The target is a serine acetyltransferase from Bacteroidales, possibly a single domain of the enzyme.

Target sequence: MAVKELFTFILSDYQRYKGVMGGVKNIVTYLLFGFDHRFNYCFWLRLASQKNLLFPLAIWMHRRLSKKYGIQIPRRCKIGYGFYIGHGIGIVINGGTVIGNNVNISQFLTIGSNKGTPAVIGDNVYIGPNVCIVEDVHIGNNATIGAGSVCTRRSYRCRRSGESDFVQGTGKIYKRPLRC

Starting antibody Fv: VH: EVQLVESGAEVKKPGASVKVSCKASGYDFLLFRMHWVRQAPGQRLEWMGWIDLLNGRTKYSQKFQDRVTITRDTSASTAYMELSSLRSEDTAIYYCARGNYIVEPGPPLKRIAYFDYWGQGTLVTVSS VL: QSALTQPASVSGSPGQSITISCTGTSSEFGRYGYVSWFQQHPGKAPKLMLYDVSKRPSGVSSRFSGSKSGNTASLTISGLQAEDEADYYCSSFTDDDIIVFGGGTKLTVL

Co-folded model of the target and the binder:
Amino acid sequence: MAVKELFTFILSDYQRYKGVMGGVKNIVTYLLFGFDHRFNYCFWLRLASQKNLLFPLAIWMHRRLSKKYGIQIPRRCKIGYGFYIGHGIGIVINGGTVIGNNVNISQFLTIGSNKGTPAVIGDNVYIGPNVCIVEDVHIGNNATIGAGSVCTRRSYRCRRSGESDFVQGTGKIYKRPLRC
Amino acid sequence: EVQLVESGAEVKKPGASVKVSCKASGYDFLLFRMHWVRQAPGQRLEWMGWIDLLNGRTKYSQKFQDRVTITRDTSASTAYMELSSLRSEDTAIYYCARGNYIVEPGPPLKRIAYFDYWGQGTLVTVSS
Amino acid sequence: QSALTQPASVSGSPGQSITISCTGTSSEFGRYGYVSWFQQHPGKAPKLMLYDVSKRPSGVSSRFSGSKSGNTASLTISGLQAEDEADYYCSSFTDDDIIVFGGGTKLTVL
């Protein structure tokens, strides 16, 4: 990824938090005076994802903020543009996970893998709080994953007797009836 | 100042291909989509497809999907639309248009898409 | 279905208000009804007048307003002026990430 493209990814993330297109000055102002740990984490995560002039600092900052905020997203995780963290705590993502464009994640998200292919998340996906996504899962574009869902290749977890719901977009999400 | 400048008019024979360029200036090219829309003489606007300029992904109208290819050159800030197997009914003005794509926080995520700036149009004439 | 339905023409006198309708199916409008309106003068490229049903881009007169009820969107032009005479197109952005245009409406200012 070229340095120009890396900066474009950071601008795209900024737009998700502020709702407007920004520039370098706006980003620096937001980092210093916005007090938004979610964007600050994303900024250093982006810079830690590939070589650039700030790369050694970004590696250090990404590690520091991961510990400070309780967010574990490996720097080599493939994340599309416009990445948004709704609440930045208790997030653990397997480094092999592929995340599409304009994805929202929420607090207490776990994306893990045990002896399978890490999950692939499509574009424009909203992932609610306390969601667990396991290996061999493909979440289609434009999906909304309800709070407390457990996403497996062929199932979902009902929260509060079936309140978990998936909106099937251009990809496939499988639902499982409540079995409690 | 945002500008989209298209390549010049073309005359083609049936069965040939045409490739129209759209050079963008005055904004961050990669942050937007580029749409292609055509208009035959006296006819309505027809959407042909879009390209996501950052990652190169495309979406095509079902009508054109077998014949249209939309590409970009990120270093030149230029998008291209190629239409193959031309017919006389493909005679039209071909526009590029800059596409905004805004995703508001949810749930559910609200996707807002619109075209704000258009190229001047490229007349492609297909005559037998 | 690949086209939204608009009246072929509408007319009005200077100072009047006119409304142009745009009707489609639920699939043509998508879940959120993403509707834009374009003005096109003869020989020129279209110009965006409204997006997201009712939002005006910078530089567009407040005389242009929009609404949507069910599967019908409307463009209203108040205080009609001679320069408003043009073709008007609606468009929608569907849940499948495609664009659907209306057939166009010719506005004549008498």

The site combines an N-terminal helical stretch, including Thr8, Phe9 and Arg16, with loops carrying Tyr81, Asn102, Asp123 and Asn124. The starting Fv meets it mainly through its heavy-chain CDRs. Binder residues are marked HC (heavy chain) or LC (light chain), unmarked residues belong to the target, and numbering runs sequentially along each chain. All structures and outcomes here are computed, with no affinity measurement behind them. Each mutant is made from, and compared with, the best design so far, called the template.

## Mutant 1: HC Leu109Pro

HC Leu109Pro, in CDR-H3, is predicted to destabilize the complex severely. The leucine lies against Asn104, Asn124, Val125 and Tyr126, whereas the mutant cannot be placed reliably on the target. Proline is shorter and restricts the backbone, which may not suit this arrangement of the loop.

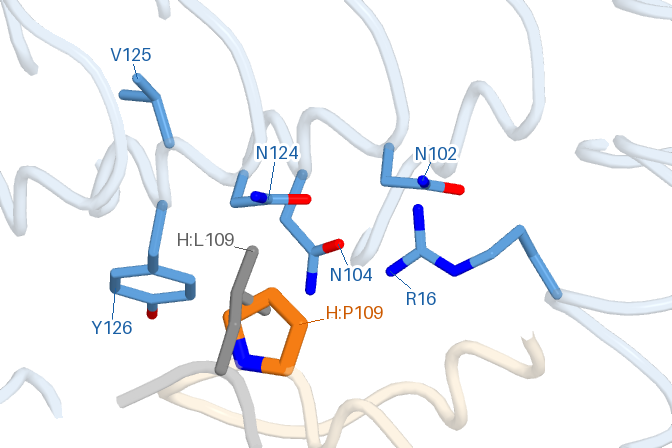
HC Leu109Pro near Asn104, Asn124, Val125 and Tyr126, with the old side chain gray, the new one orange and target residues blue. In every panel, a dashed line is a polar contact in that particular model; the text follows the consensus of the predictions, so the two can differ.

## Mutant 2: HC Arg57Gly and HC Arg111Gly

With HC Arg57Gly and HC Arg111Gly, predicted affinity decreases sharply. In the template, HC Arg57 of CDR-H2 forms a salt bridge with Asp123, while HC Arg111 of CDR-H3 rests on Asn124 and hydrogen-bonds to Asn142. Glycine can replace neither side chain, and no dependable binding mode emerges. The share of each change is unknown.

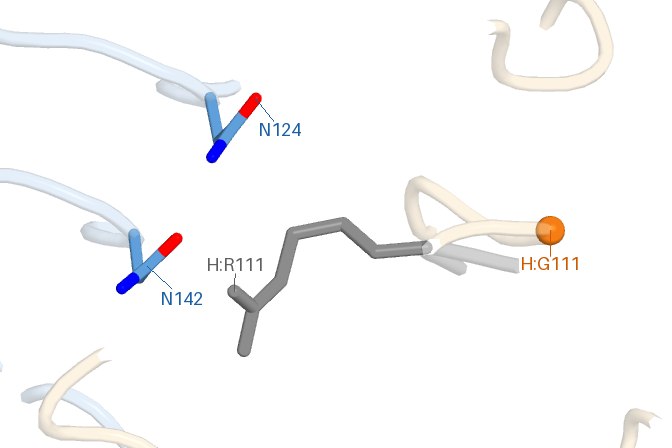
HC Arg111Gly beside Asn124 and Asn142.

## Mutant 3: HC Val103Phe

HC Val103Phe is predicted to destabilize the complex greatly. This CDR-H3 valine nestles against Arg16 and Asn102, and its backbone hydrogen-bonds to Arg16. The mutant's position on the target is uncertain, perhaps because an aromatic ring is too large for the space a compact valine fills.

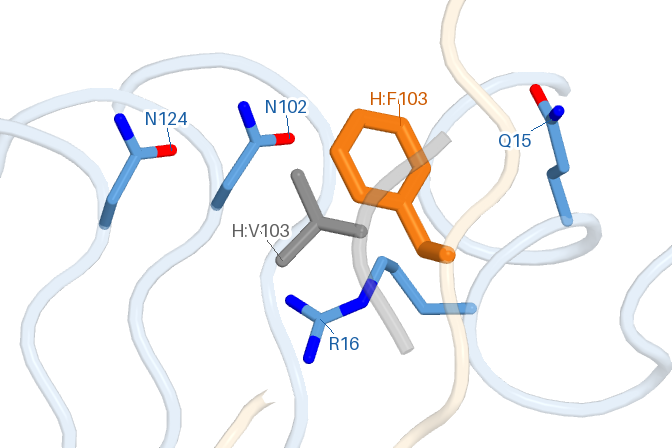
HC Val103Phe among Gln15, Arg16, Asn102 and Asn124.

## Mutant 4: HC Leu54Glu

For HC Leu54Glu, in CDR-H2, predicted affinity decreases steeply. The leucine covers the rings of Phe9 and Tyr81, and with glutamate no convincing complex is modelled. A carboxylate is costly to bury against aromatic surface, and nearby Glu5 may also repel it.

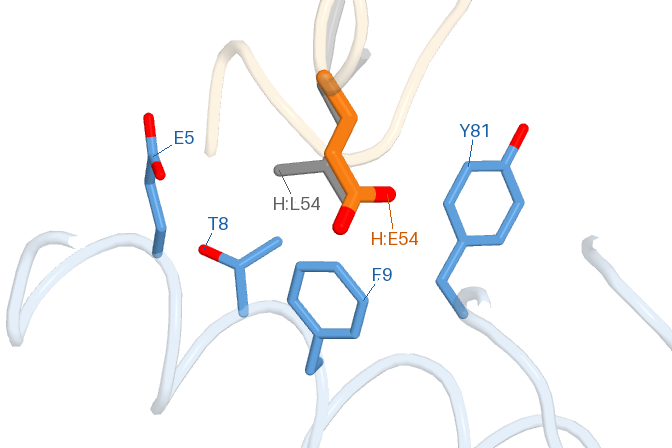
HC Leu54Glu, overlaid on the template's pose, near Glu5, Thr8, Phe9 and Tyr81.

## Mutant 5: HC Leu30Phe and LC Asp96Ala

Together, HC Leu30Phe and LC Asp96Ala are predicted to destabilize the complex. The CDR-H1 leucine only grazes Glu5 and Thr8, and phenylalanine finds no lasting contact. LC position 96, in CDR-L3, has none before or after. The Fv shifts, separating HC Asp52 from Tyr81 and HC Leu54 from Phe9. These losses plausibly explain the result, though either change could cause them.

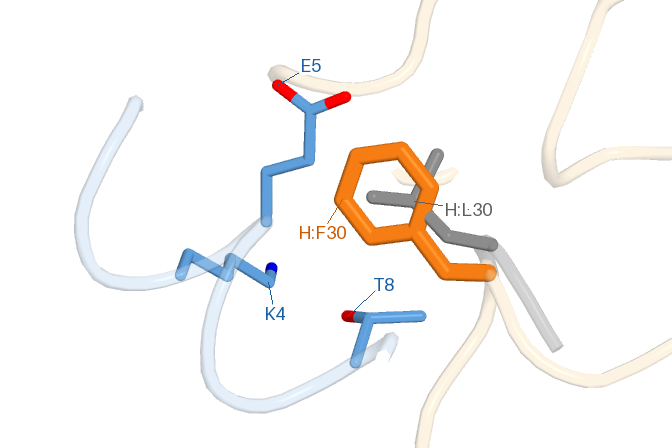
HC Leu30Phe beside Lys4, Glu5 and Thr8.

## Mutant 6: HC Tyr101Trp and HC Gly106Ser

HC Tyr101Trp and HC Gly106Ser, both in CDR-H3, leave predicted affinity essentially unchanged. The tyrosine touches and hydrogen-bonds to Asn124; tryptophan instead lies against Gln15 and Tyr81, bonding to Gln15 through its backbone. Serine loses the glycine's faint contact with Asn104 and Tyr126. Elsewhere, HC Leu30 settles on Thr8 and the HC Pro105 backbone bonds to Asn104. Gains and losses appear to balance, and the starting design remains the template.

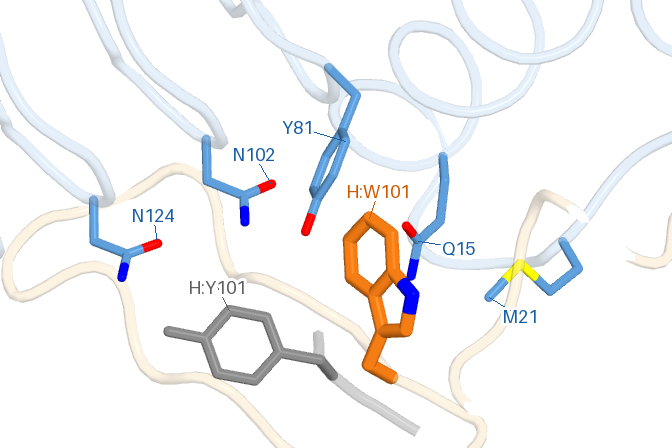
HC Tyr101Trp among Gln15, Met21, Tyr81, Asn102 and Asn124.

## Mutant 7: HC Asn55Ser

Predicted affinity increases with HC Asn55Ser, which is carried into the template. Both residues merely brush Tyr81 and Asn101, so the contacts do not explain the gain. The smaller polar side chain may simply suit the CDR-H2 loop better.

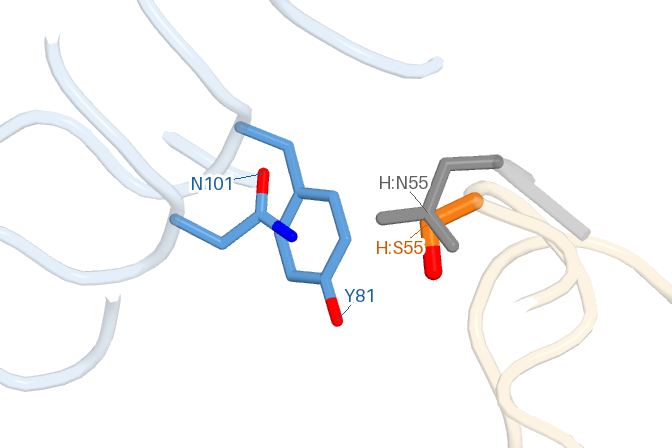
HC Asn55Ser beside Tyr81 and Asn101.

## Mutant 8: HC Pro107Tyr

HC Pro107Tyr, in CDR-H3, is predicted to stabilize the complex, and this mutant becomes the template. Proline rests on Tyr126, whereas tyrosine makes a backbone hydrogen bond to Arg16 as the Fv repositions. HC Tyr101 switches its hydrogen bond from Asn124 to Gln15, HC Val103 leaves Arg16, and HC Leu30 gains Lys4 and Glu5. Removing proline frees the backbone and restores its amide hydrogen, which may matter more than adding the aromatic ring.

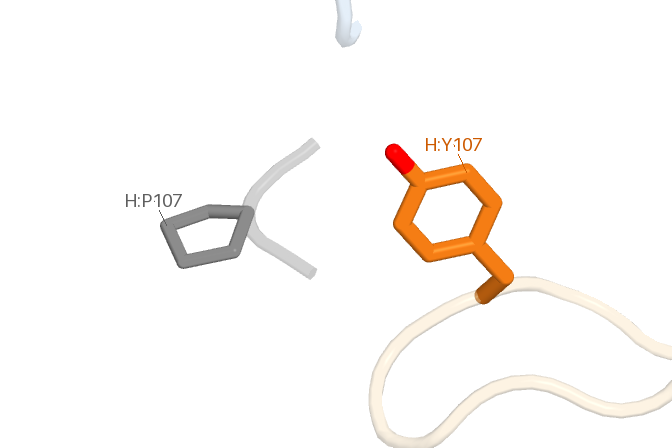
HC Pro107Tyr, with the previous binder overlaid on the new pose and no target residue near enough to draw.

## Mutant 9: HC Val103Gln

HC Val103Gln is predicted to destabilize the complex markedly. In the repositioned template, the valine sits against Gln15, Gly19, Val20 and Met21, a largely nonpolar patch. With the longer, polar glutamine, no reliable pose is found. Taken with the phenylalanine result, this suggests a need for a small hydrophobic residue.

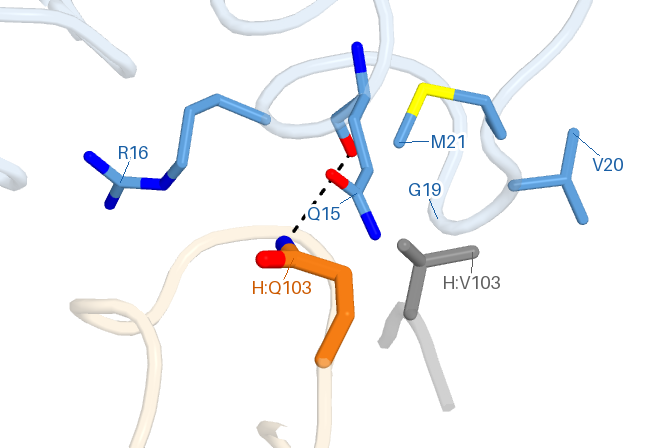
HC Val103Gln among Gln15, Arg16, Gly19, Val20 and Met21.

## Mutant 10: HC Pro108Ile

With HC Pro108Ile, predicted affinity decreases substantially. Proline lies against Asn102, but isoleucine only skims Arg16 and Asn104. HC Tyr107 and HC Leu109 pick up Tyr126 and Asn102, respectively, while HC Tyr101 and HC Val103 lose Met21 and HC Leu30 loses Lys4. This proline probably helps hold CDR-H3 in shape.

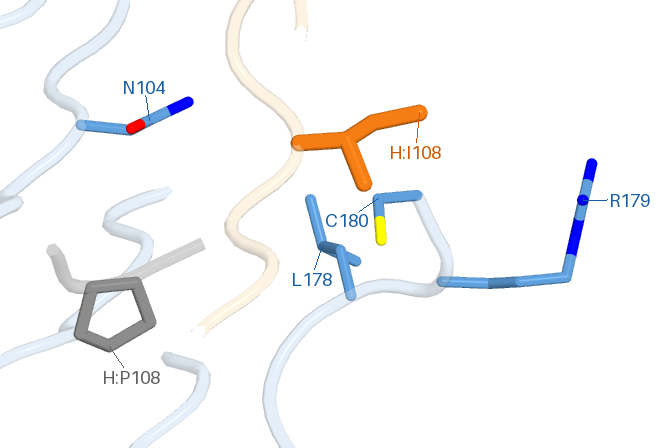
HC Pro108Ile, with the template binder overlaid on the new pose, near Asn104, Leu178, Arg179 and Cys180.

## Mutant 11: HC Leu109Pro

On the current template, HC Leu109Pro has little effect on predicted affinity and is not retained. The leucine now contacts Ser12, Gln15, Arg16 and Tyr81, with a backbone hydrogen bond to Asn102; proline only rests on Asn102. Neighboring HC Lys110 loses Tyr81, HC Val103 loses Met21 and HC Leu30 loses Lys4, but a new bond from the HC Gly106 backbone to Asn104 may compensate. The contrast with mutant 1 suggests that tolerance of proline depends on how the loop sits.

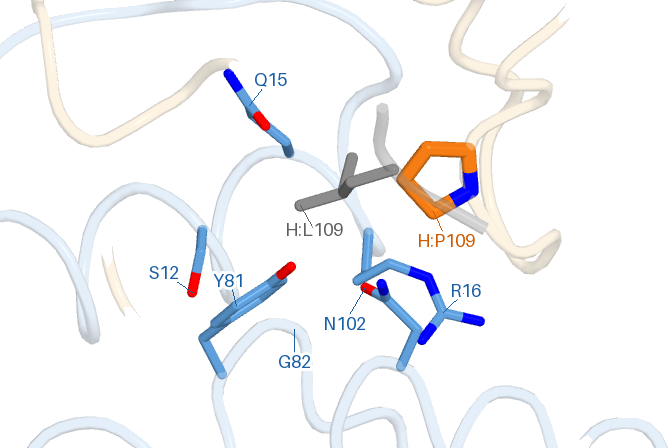
HC Leu109Pro near Ser12, Gln15, Arg16, Tyr81 and Asn102.

## Mutant 12: HC Phe32Leu and HC Leu54Tyr

The pair HC Phe32Leu and HC Leu54Tyr is predicted to destabilize the complex strongly. In the template, the CDR-H1 phenylalanine covers Met21, and HC Leu54 fits among Glu5, Thr8, Phe9 and Tyr81. The mutant has no trustworthy placement. Leucine may cover Met21 poorly, or tyrosine may crowd its surroundings; the two effects cannot be separated.

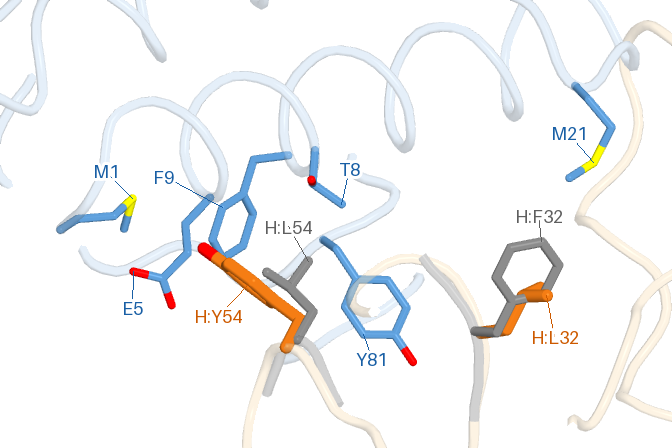
HC Phe32Leu and HC Leu54Tyr, overlaid on the template's pose, near Glu5, Thr8, Phe9, Met21 and Tyr81.

## Mutant 13: HC Arg57Lys and HC Leu109Pro

When HC Arg57Lys accompanies HC Leu109Pro, predicted affinity increases, and both enter the template. Lysine preserves the salt bridge with Asp123. Proline again keeps only Asn102, which HC Pro108 now leaves, and the HC Gly106 backbone again bonds to Asn104. Because the proline alone is neutral on the same template, the gain seems to come from lysine or from the combination, although the contacts do not show why.

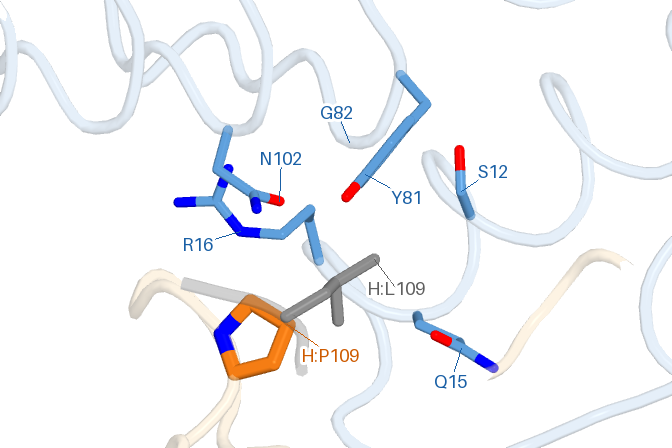
HC Leu109Pro near Ser12, Gln15, Arg16, Tyr81 and Asn102.

## Mutant 14: HC Gly99Ala and HC Tyr107Pro

HC Gly99Ala with HC Tyr107Pro is predicted to destabilize the complex severely. The glycine, at the base of CDR-H3, has no persistent target contact, while the tyrosine's backbone bonds to Arg16. The mutant cannot be positioned with confidence. Both changes restrict the backbone, so either could distort the loop.

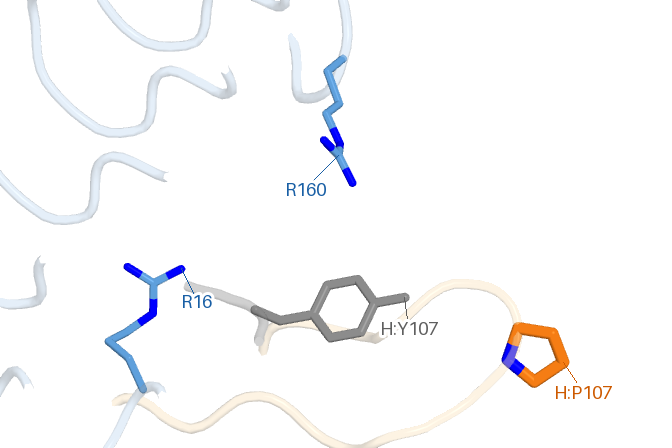
HC Tyr107Pro, overlaid on the template's pose, near Arg16 and Arg160.

## Mutant 15: HC Leu30Ala

Predicted affinity decreases greatly with HC Leu30Ala. Leucine presses against Glu5 and Thr8, but alanine scarcely reaches Thr8. The Fv moves, taking HC Tyr101 off Met21 and HC Val103 off Gly19 and Val20. New contacts, HC Leu31 with Met21 and HC Arg111 with Asn142, apparently do not compensate. A medium-sized aliphatic side chain seems to brace this edge of the interface.

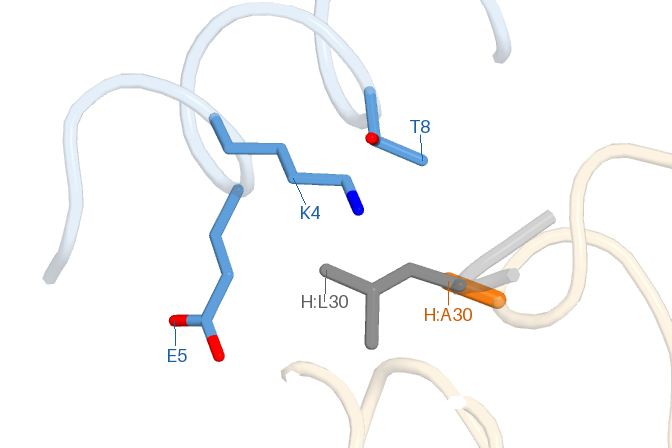
HC Leu30Ala beside Lys4, Glu5 and Thr8.

## Mutant 16: HC Tyr107Pro

On its own, HC Tyr107Pro is predicted to destabilize the complex considerably. Position 107 gives up its backbone bond to Arg16 and returns to Tyr126. As the pose shifts, HC Val103 goes back to Arg16 and Asn102, and HC Tyr101 loses Gln15 and Met21. This largely reverses mutant 8, supporting the view that this position governs how CDR-H3 meets the target.

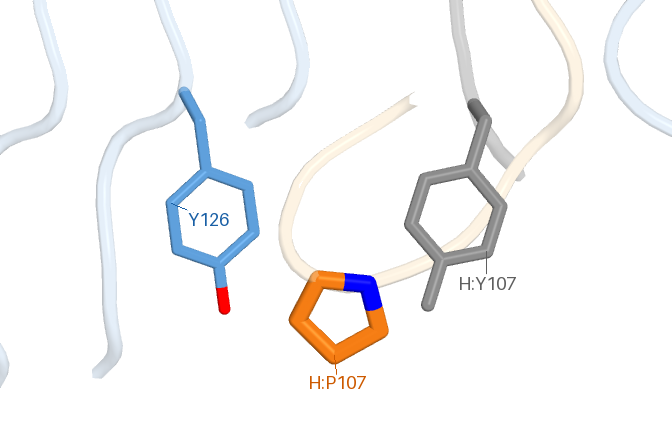
HC Tyr107Pro near Tyr126, with the template binder overlaid on the new pose.

## What the target asks of a binder

The best design is mutant 13, which carries HC Asn55Ser, HC Arg57Lys, HC Pro107Tyr and HC Leu109Pro. Its interface is modelled with confidence, and its predicted affinity is far above that of the starting Fv.

Final sequence: VH: EVQLVESGAEVKKPGASVKVSCKASGYDFLLFRMHWVRQAPGQRLEWMGWIDLLSGKTKYSQKFQDRVTITRDTSASTAYMELSSLRSEDTAIYYCARGNYIVEPGYPPKRIAYFDYWGQGTLVTVSS VL: QSALTQPASVSGSPGQSITISCTGTSSEFGRYGYVSWFQQHPGKAPKLMLYDVSKRPSGVSSRFSGSKSGNTASLTISGLQAEDEADYYCSSFTDDDIIVFGGGTKLTVL

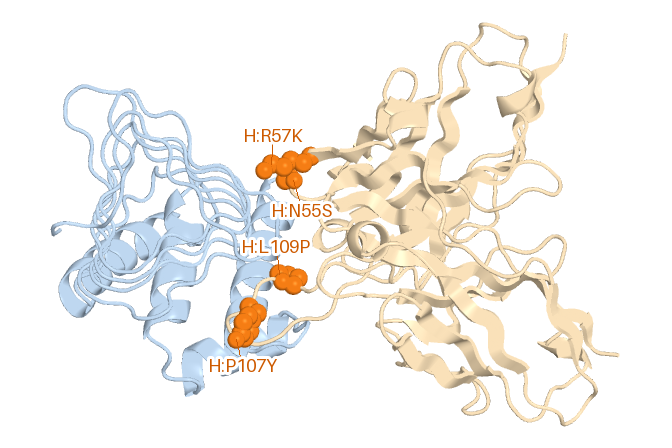
The final complex, with the target pale blue, the binder pale orange and side chains that differ from the start as orange spheres.

The predictions favor well-fitted nonpolar side chains along the N-terminal helix and the adjoining loops: HC Leu30 on Glu5 and Thr8, HC Leu54 on Phe9 and Tyr81, and HC Val103 on Gly19 and Val20. Aromatic residues at HC 32 and HC 101 cover Met21, the latter also bonding to Gln15. Among the polar contacts, HC Asp52 bonds to Tyr81, and a positive charge at HC 57, lysine in the best design, pairs with Asp123. Serine is preferred to asparagine at HC 55.

In CDR-H3, the predictions favor a shape that lets the backbone of HC Gly106 and HC Tyr107 reach Arg16, with proline retained at HC 108. They argue against proline at HC 107, a negative charge at HC 54, bulky or polar residues at HC 103, and shortening HC 30 to alanine. Proline at HC 109 appears acceptable only in the pose that accompanies HC Tyr107.